# Mutating a minibinder against Porphyromonadaceae dihydrofolate reductase

The target was dihydrofolate reductase from Porphyromonadaceae.

Target sequence: MKLSLIVAISDDMAIGKDNDLIWHLPRDLKFFKAKTTGHTILMGRNTFLSLPNGALPNRRNLVLSSTLGSVEAGELVSSVEEAIEIAQKSGETELFVIGGGQLYAATIDIADKLYVTHVHTVESEADTYFPEIDPIHWQLVSEEEWPADSNNPYDCTHRVYERPS

Starting minibinder sequence: DEELTEEEIFNRMRILLNLLIFAKKGDIEAFRRIFEENAQYLSEEMREEIREALKEKDMFRALKKVLRKFLSELMYKYLSMD

A model of the two together, with the target as the first chain:
Amino acid sequence: MKLSLIVAISDDMAIGKDNDLIWHLPRDLKFFKAKTTGHTILMGRNTFLSLPNGALPNRRNLVLSSTLGSVEAGELVSSVEEAIEIAQKSGETELFVIGGGQLYAATIDIADKLYVTHVHTVESEADTYFPEIDPIHWQLVSEEEWPADSNNPYDCTHRVYERPS
Amino acid sequence: DEELTEEEIFNRMRILLNLLIFAKKGDIEAFRRIFEENAQYLSEEMREEIREALKEKDMFRALKKVLRKFLSELMYKYLSMD
């Protein structure tokens, strides 16, 4: 099973799923849907509570929390290790970490793959940041330009990283 | 069955972003004019949310919530589709 992080970040590494950042990214959402549909996603409490209708449809939602009693249409886990174990036992092929910042920081060192959308803007008011992507530990395997257009207000660069062989 | 077209989504985004600009500037007269001129492109729910935001002490923050809600609803609907 692969453990993957999927994230949108600014040029200054600010995470786009924070309540203080508003990015309309239809192309990134298309990518997110294509990658995560039919798979298991893992998120922290604050990320889950930011969802307008709870669990995201058409995927298995795991929520890491010690303070929530239950989640509708999702599953509580007490640790990243428990999430990995549950997903592996179910025959999951790729488990996606979707945020927030604490969860990205806790998982990047054990992850197999990073899907990173660089939103070319600077967010000086952000308080949540993605960890440094060290080229010693991460090999760039795909890079794609997603230029702004009538439906996508931001220029983006989409990068995929894997572990060095 | 309220499926918005890409053009309808784009128009609502453009209108909300313009309203945010005038809210940030504190130009209430320009805000009201833009809102009235473009009301036909907005849902009744969105128009009411904008009217409530006009009553708030921090109108800019209230409008950001309207935009954030709209984007979240679009995301959820899109993720629900085949």

Every structure and every effect on binding described here was predicted by computer, and none was measured.

## Helix 1 and the target's I22 region

The first mutant, E6D+K64L, was predicted to weaken binding relative to the starting design, which served as the parent sequence. In helix 1 of the binder, E6 had only grazed the target's N151, whereas the shorter aspartate rested against it. In helix 4, K64 had lain against the target's I22, but leucine found no lasting partner. The binder's L67 also left I22, and its R61 came close to the target's K17, another positive charge. Either change could have been costly, although the two mutations were not tested separately.

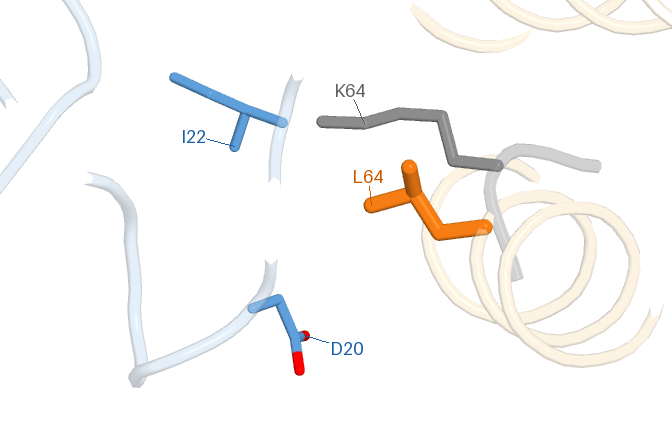
K64L near the target's D20 and I22, with the old side chain gray, the new one orange and target residues blue. The close-ups each come from a single predicted structure, whose polar contacts are dashed; the text counts only contacts that most of the models share.

F10E was predicted to be tolerated, with no real change in binding. The phenylalanine in helix 1 had leaned on the target's S150, while glutamate only brushed S150 and N151. Since a charged group could replace the ring, that contact probably contributed little. The parent sequence was kept.

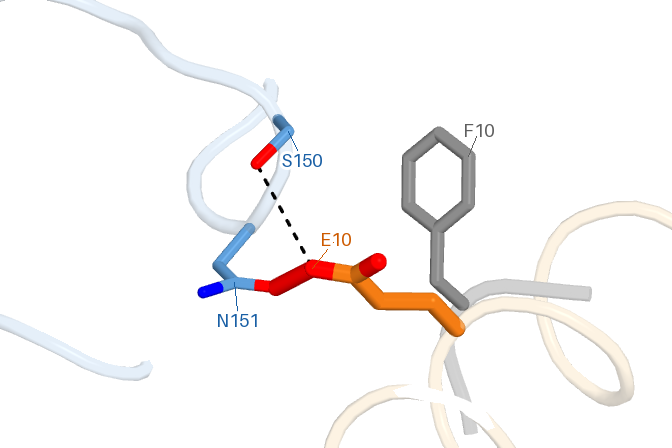
F10E with the target's S150 and N151.

L67K gave a poorer predicted binder and was dropped. Leucine in helix 4 had made a nonpolar contact with the target's I22, which lysine scarcely reached, and the binder's K64 lost its hold on I22 as well. A flexible, charged side chain was presumably a poor substitute on this hydrophobic spot.

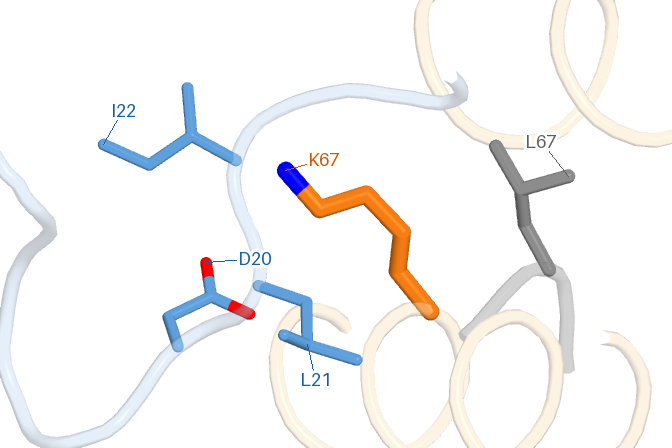
L67K with the target's D20, L21 and I22.

## The binder's C-terminal end and helix 1

M81Y was expected to reduce affinity. This residue, in the loop after helix 4, hydrogen bonded through its backbone to the target's K33 both before and after the mutation. The differences lay elsewhere. The binder's R68 settled against the target's D20, and its Y76 traded P57 for contact with L51 and a hydrogen bond to the backbone of A55. Meanwhile the binder's K64 came off I22 and its S72 came off P52. That rearrangement may have been unfavorable overall, but the contacts did not show why tyrosine caused it. Methionine stayed.

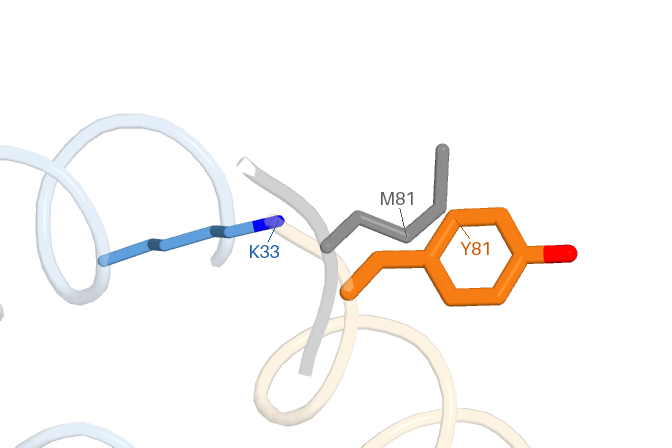
M81Y with the target's K33.

With F10V, predicted binding was essentially unchanged. Valine gave up the ring's contact with the target's S150 and only skimmed S150 and N151, as glutamate had. In this pose, position 10 seemed to need neither size nor a particular polarity, and the parent sequence stood.

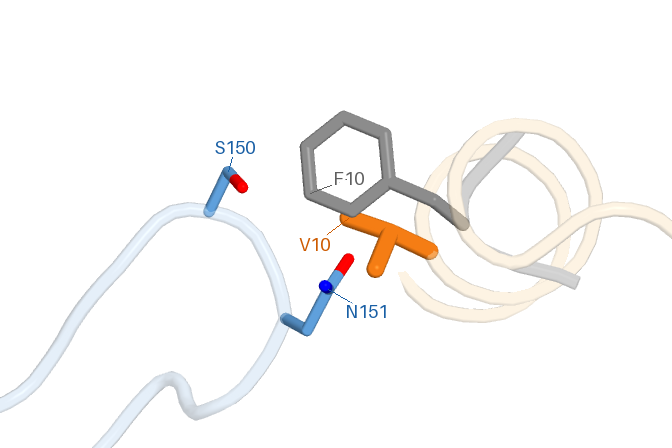
F10V with the target's S150 and N151.

S80T was predicted to be severely damaging. The serine, at the end of helix 4, had made a backbone hydrogen bond to the target's N58, and the mutant could not be placed on the target with confidence. Threonine adds only a methyl group, but it branches at the beta carbon, close to the main chain. It may have crowded the helix end or distorted the backbone facing N58, though there was no reliable structure to confirm this. Serine was retained.

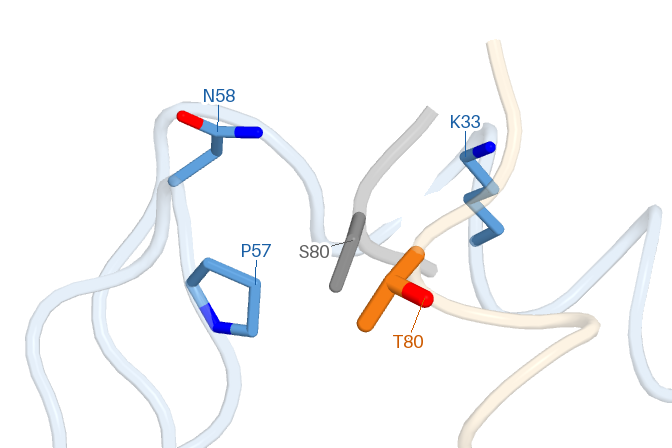
S80T with the target's K33, P57 and N58.

The double mutant F10R+M81F was about as good a predicted binder as the parent sequence, and did not replace it. Arginine preserved the contact with the target's S150 and added a hydrogen bond to N151, with no evident net benefit. Phenylalanine at 81 kept the backbone bond to the target's K33. Its acceptance here suggested that an aromatic ring alone did not explain the M81Y result.

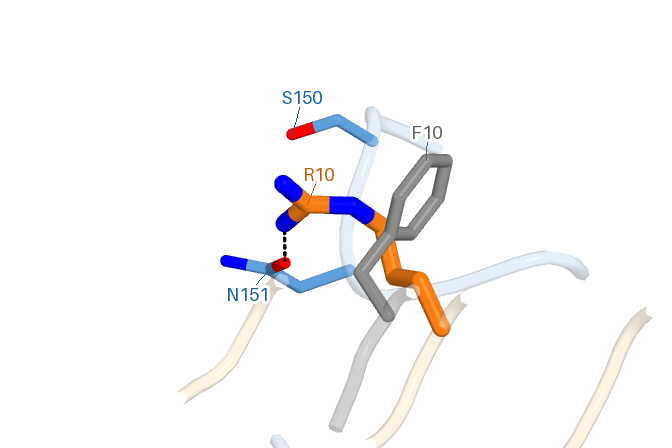
F10R with the target's S150 and N151.

Y78F+M81L was likewise predicted to leave affinity where it was. Like the tyrosine, F78 in helix 4 lay across the target's L29, K30 and K33 and bonded to K33 through its backbone. L81 also kept its backbone bond to K33, an interaction that needs no particular side chain. The binder's F10 slipped off the target's S150 at no apparent cost. Neither mutation was carried forward.

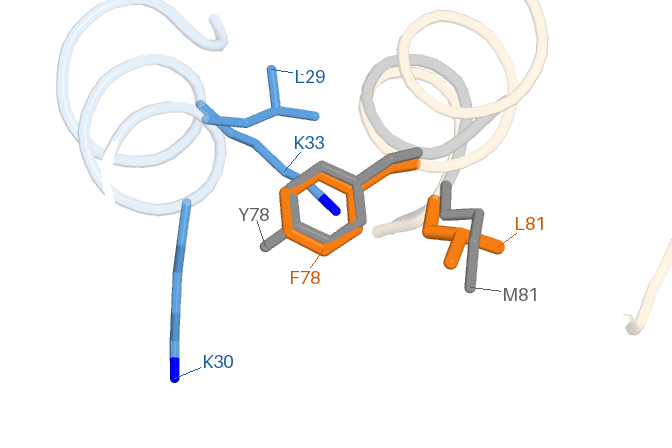
Y78F+M81L with the target's L29, K30 and K33.

E6H was expected neither to enhance nor to reduce affinity. Histidine sat against the target's N151 more fully than glutamate had, but extra contact with this polar loop residue seemed to be worth little. Glutamate remained in the parent sequence.

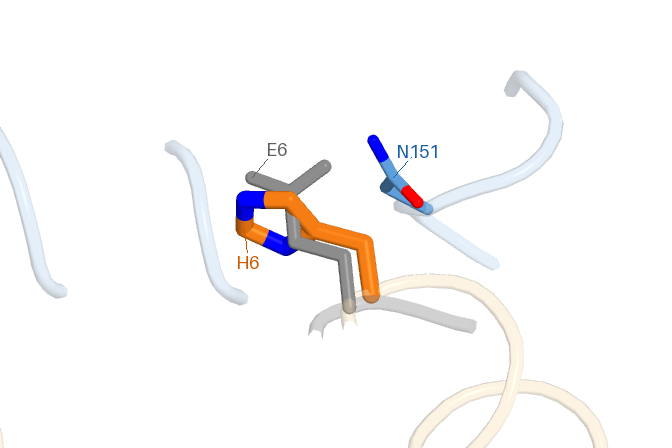
E6H with the target's N151.

## Helix 4 and the target's L29 surface

L67V+M81F was predicted to weaken binding and was set aside. The parent sequence had L67 on the target's I22 and the backbone of M81 bonded to K33, but the mutant gave no trustworthy pose for comparison. Because M81F had been tolerated alongside F10R, suspicion fell on L67V. Valine is shorter than leucine and less favorable in a helix, although this pairing could not establish that it was responsible.

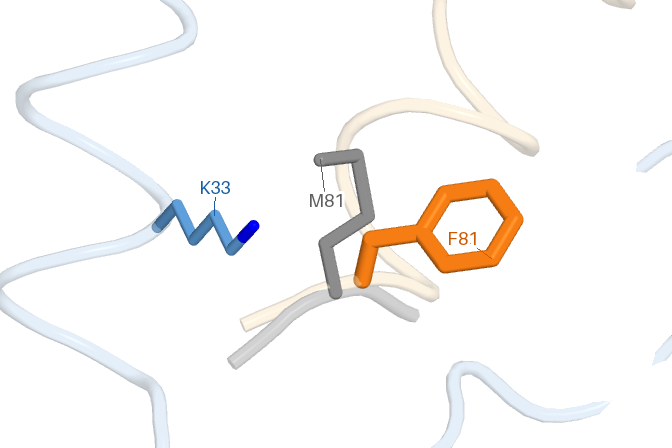
M81F with the target's K33.

On its own, Y78F was predicted to be tolerated, without any gain. The ring again covered the target's L29, K30 and K33, and the backbone bond to K33 survived. The hydroxyl therefore looked dispensable, with the ring probably working against the leucine and the aliphatic stems of the lysines. Tyrosine was kept.

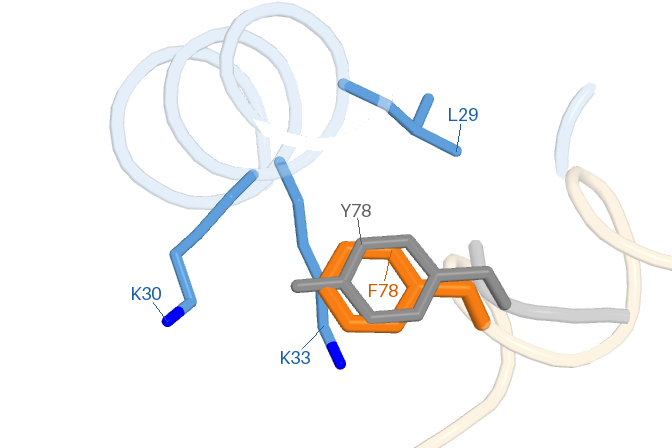
Y78F with the target's L29, K30 and K33.

M46Q+M75I was predicted to strengthen binding, and it became the parent sequence. Position 46, in helix 3, had no persistent contact with the target as either residue. At 75, in helix 4, isoleucine lay on the target's L29 just as methionine had, but the binder as a whole shifted. Its K64 and L67 left the target's I22, and its F10 moved from S150 to P26. Helix 1 gained a salt bridge from E6 to the target's K30, along with contacts from M13 to L29 and from L17 to H24. The stiffer, branched isoleucine may have seated helix 4 differently and brought helix 1 into play, though an indirect effect of M46Q was also possible.

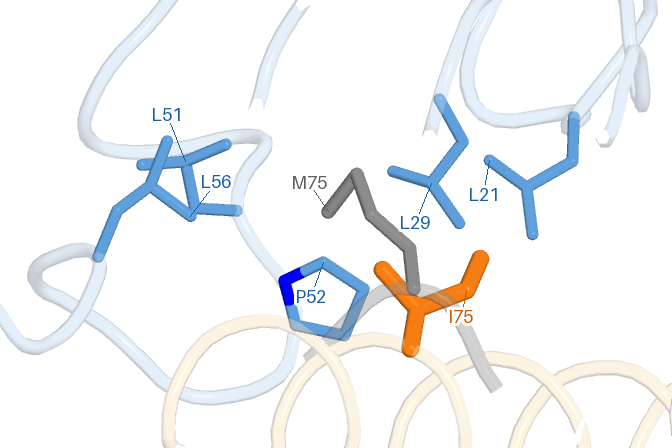
M75I with the target's L21, L29, L51, P52 and L56.

L79T was expected to reduce affinity sharply and was discarded. In the new parent sequence, this helix 4 leucine nestled among the target's L29, K33, P57 and R59, while its backbone hydrogen bonded to N58 and R59. With threonine, no convincing complex emerged. A smaller, polar side chain would probably underfill that site and might disturb the backbone bonds too, which pointed to L79 as an anchor.

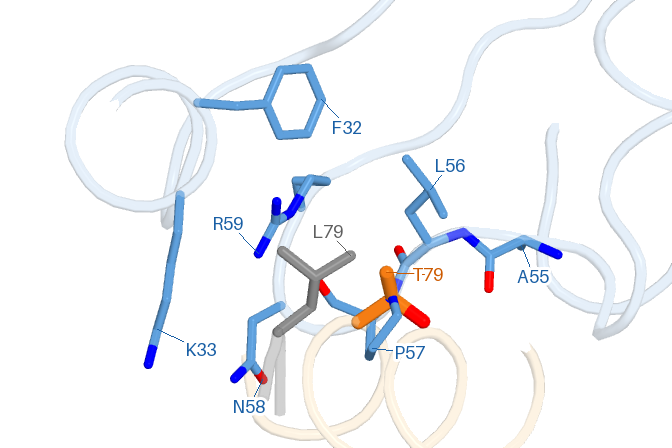
L79T laid onto the parent sequence's pose, with the target's F32, K33, A55, L56, P57, N58 and R59.

## The faces of helices 1 and 4

F10Y+K24T, with both mutations in helix 1, was a poorer predicted binder than the parent sequence. Tyrosine kept the phenylalanine's contact with the target's P26, reached K30 and hydrogen bonded to the backbone of R27. Threonine, however, could not replace the salt bridge from the binder's K24 to the target's D20, and made no stable contact. The bridges from the binder's E6 to K30 and from its R68 to D20 also disappeared. The lost charge pairs plausibly outweighed what tyrosine added, but the cost could not be assigned to one mutation. Both were left behind.

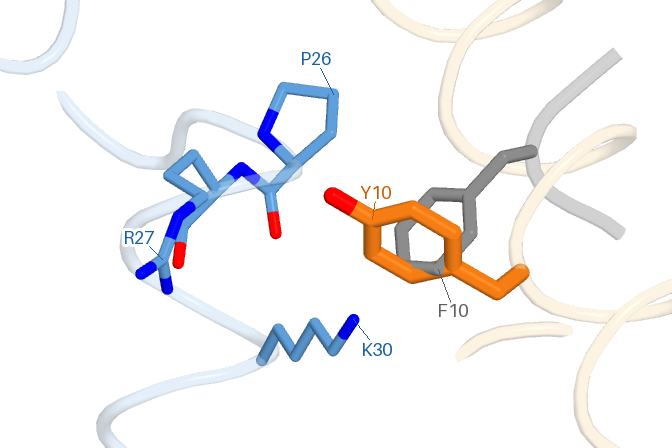
F10Y with the target's P26, R27 and K30.

L63A+I75M was predicted to be damaging, so the parent sequence held. Position 63, in helix 4, had no regular contact with the target before or after. The restored methionine still met the target's L29, but the pose moved back toward the original arrangement. The binder's K64 and L67 returned to I22, with K64 also pairing with D20, while E6, M13 and L17 lost their respective contacts with K30, L29 and H24. That this happened with Q46 still present supported the idea that I75 favored the newer pose. L63A might nonetheless have contributed by loosening the binder's own fold.

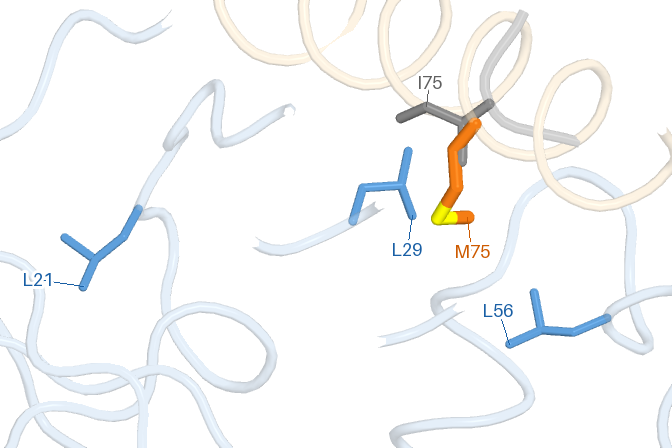
I75M with the target's L21, L29 and L56.

R14G was expected to enhance affinity greatly, and this mutant became the parent sequence. The arginine in helix 1 had rested on the target's N151, which glycine hardly touched. Farther along the helix, the binder's L17 gained contact with the target's L25, and its I21 with Y154. The binder's L79 gave up its backbone bond to R59. Glycine usually destabilizes a helix, so the likeliest reading was that the bulky arginine had propped helix 1 away from the target, and that removing it let the hydrophobic residues settle in.

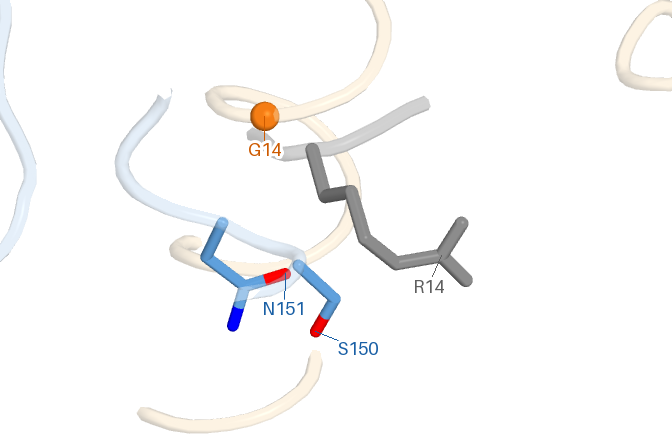
R14G with the target's S150 and N151.

N18H+S72K was predicted to make no appreciable difference to binding and was not adopted. In helix 1, N18 had just skirted the target's P153, and histidine made similarly faint contact with P153 and S150. In helix 4, K72 kept the serine's contact with the target's P52, added a salt bridge to D20 and hydrogen bonded to the backbone of S50. The binder's L79 regained its bond to R59, but its R68 lost the bridge to D20 and its Y76 came away from G54. The target's D20 seemed simply to have exchanged one positive partner for another.

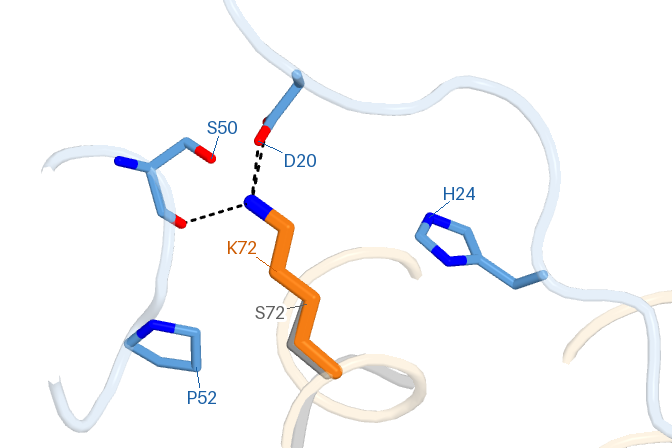
S72K with the target's D20, H24, S50 and P52.

## What the target wants from a binder

The best design overall carried R14G+M46Q+M75I. It was a far better predicted binder than the starting design, and its interface was modelled with confidence.

Final sequence: DEELTEEEIFNRMGILLNLLIFAKKGDIEAFRRIFEENAQYLSEEQREEIREALKEKDMFRALKKVLRKFLSELIYKYLSMD

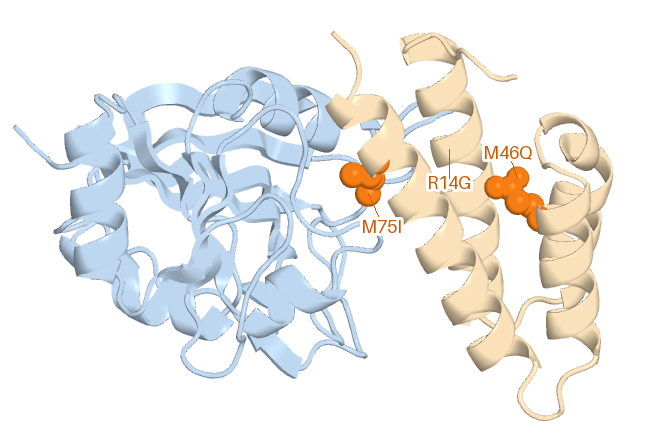
The whole final complex, with the target pale blue, the binder pale orange and the side chains that differ from the start as orange spheres.

The predictions favored an interface anchored by the end of helix 4. Position 79 suited a leucine, enclosed in the final model by the target's L29, F32, K33, L56, P57 and R59. Position 78 accepted either tyrosine or phenylalanine over L29, K30 and K33. Isoleucine was the apparent preference at 75, against the target's H24 and L29. The binder's Y76, never mutated, covered the target's loop from P52 to P57. Backbone bonds from binder positions 78 and 81 to K33, and from 79 to N58, completed this region.

Along helix 1, the models favored minimal bulk at 14, where glycine was the only replacement tried, with the nonpolar F10, M13, L17 and I21 lying against the target's H24 to K30 stretch and its P153 and Y154. Complementary charges flanked this surface, with the binder's E6 paired to K30 and its R68 to D20.

The predictions argued against threonine at 79 or 80, arginine at 14 and, in the starting pose, lysine at 67 or tyrosine at 81. Added contacts with the target's N151 or a new partner for D20 brought no evident reward. The favored design instead had close hydrophobic packing from both helices, with the end of helix 4 left intact.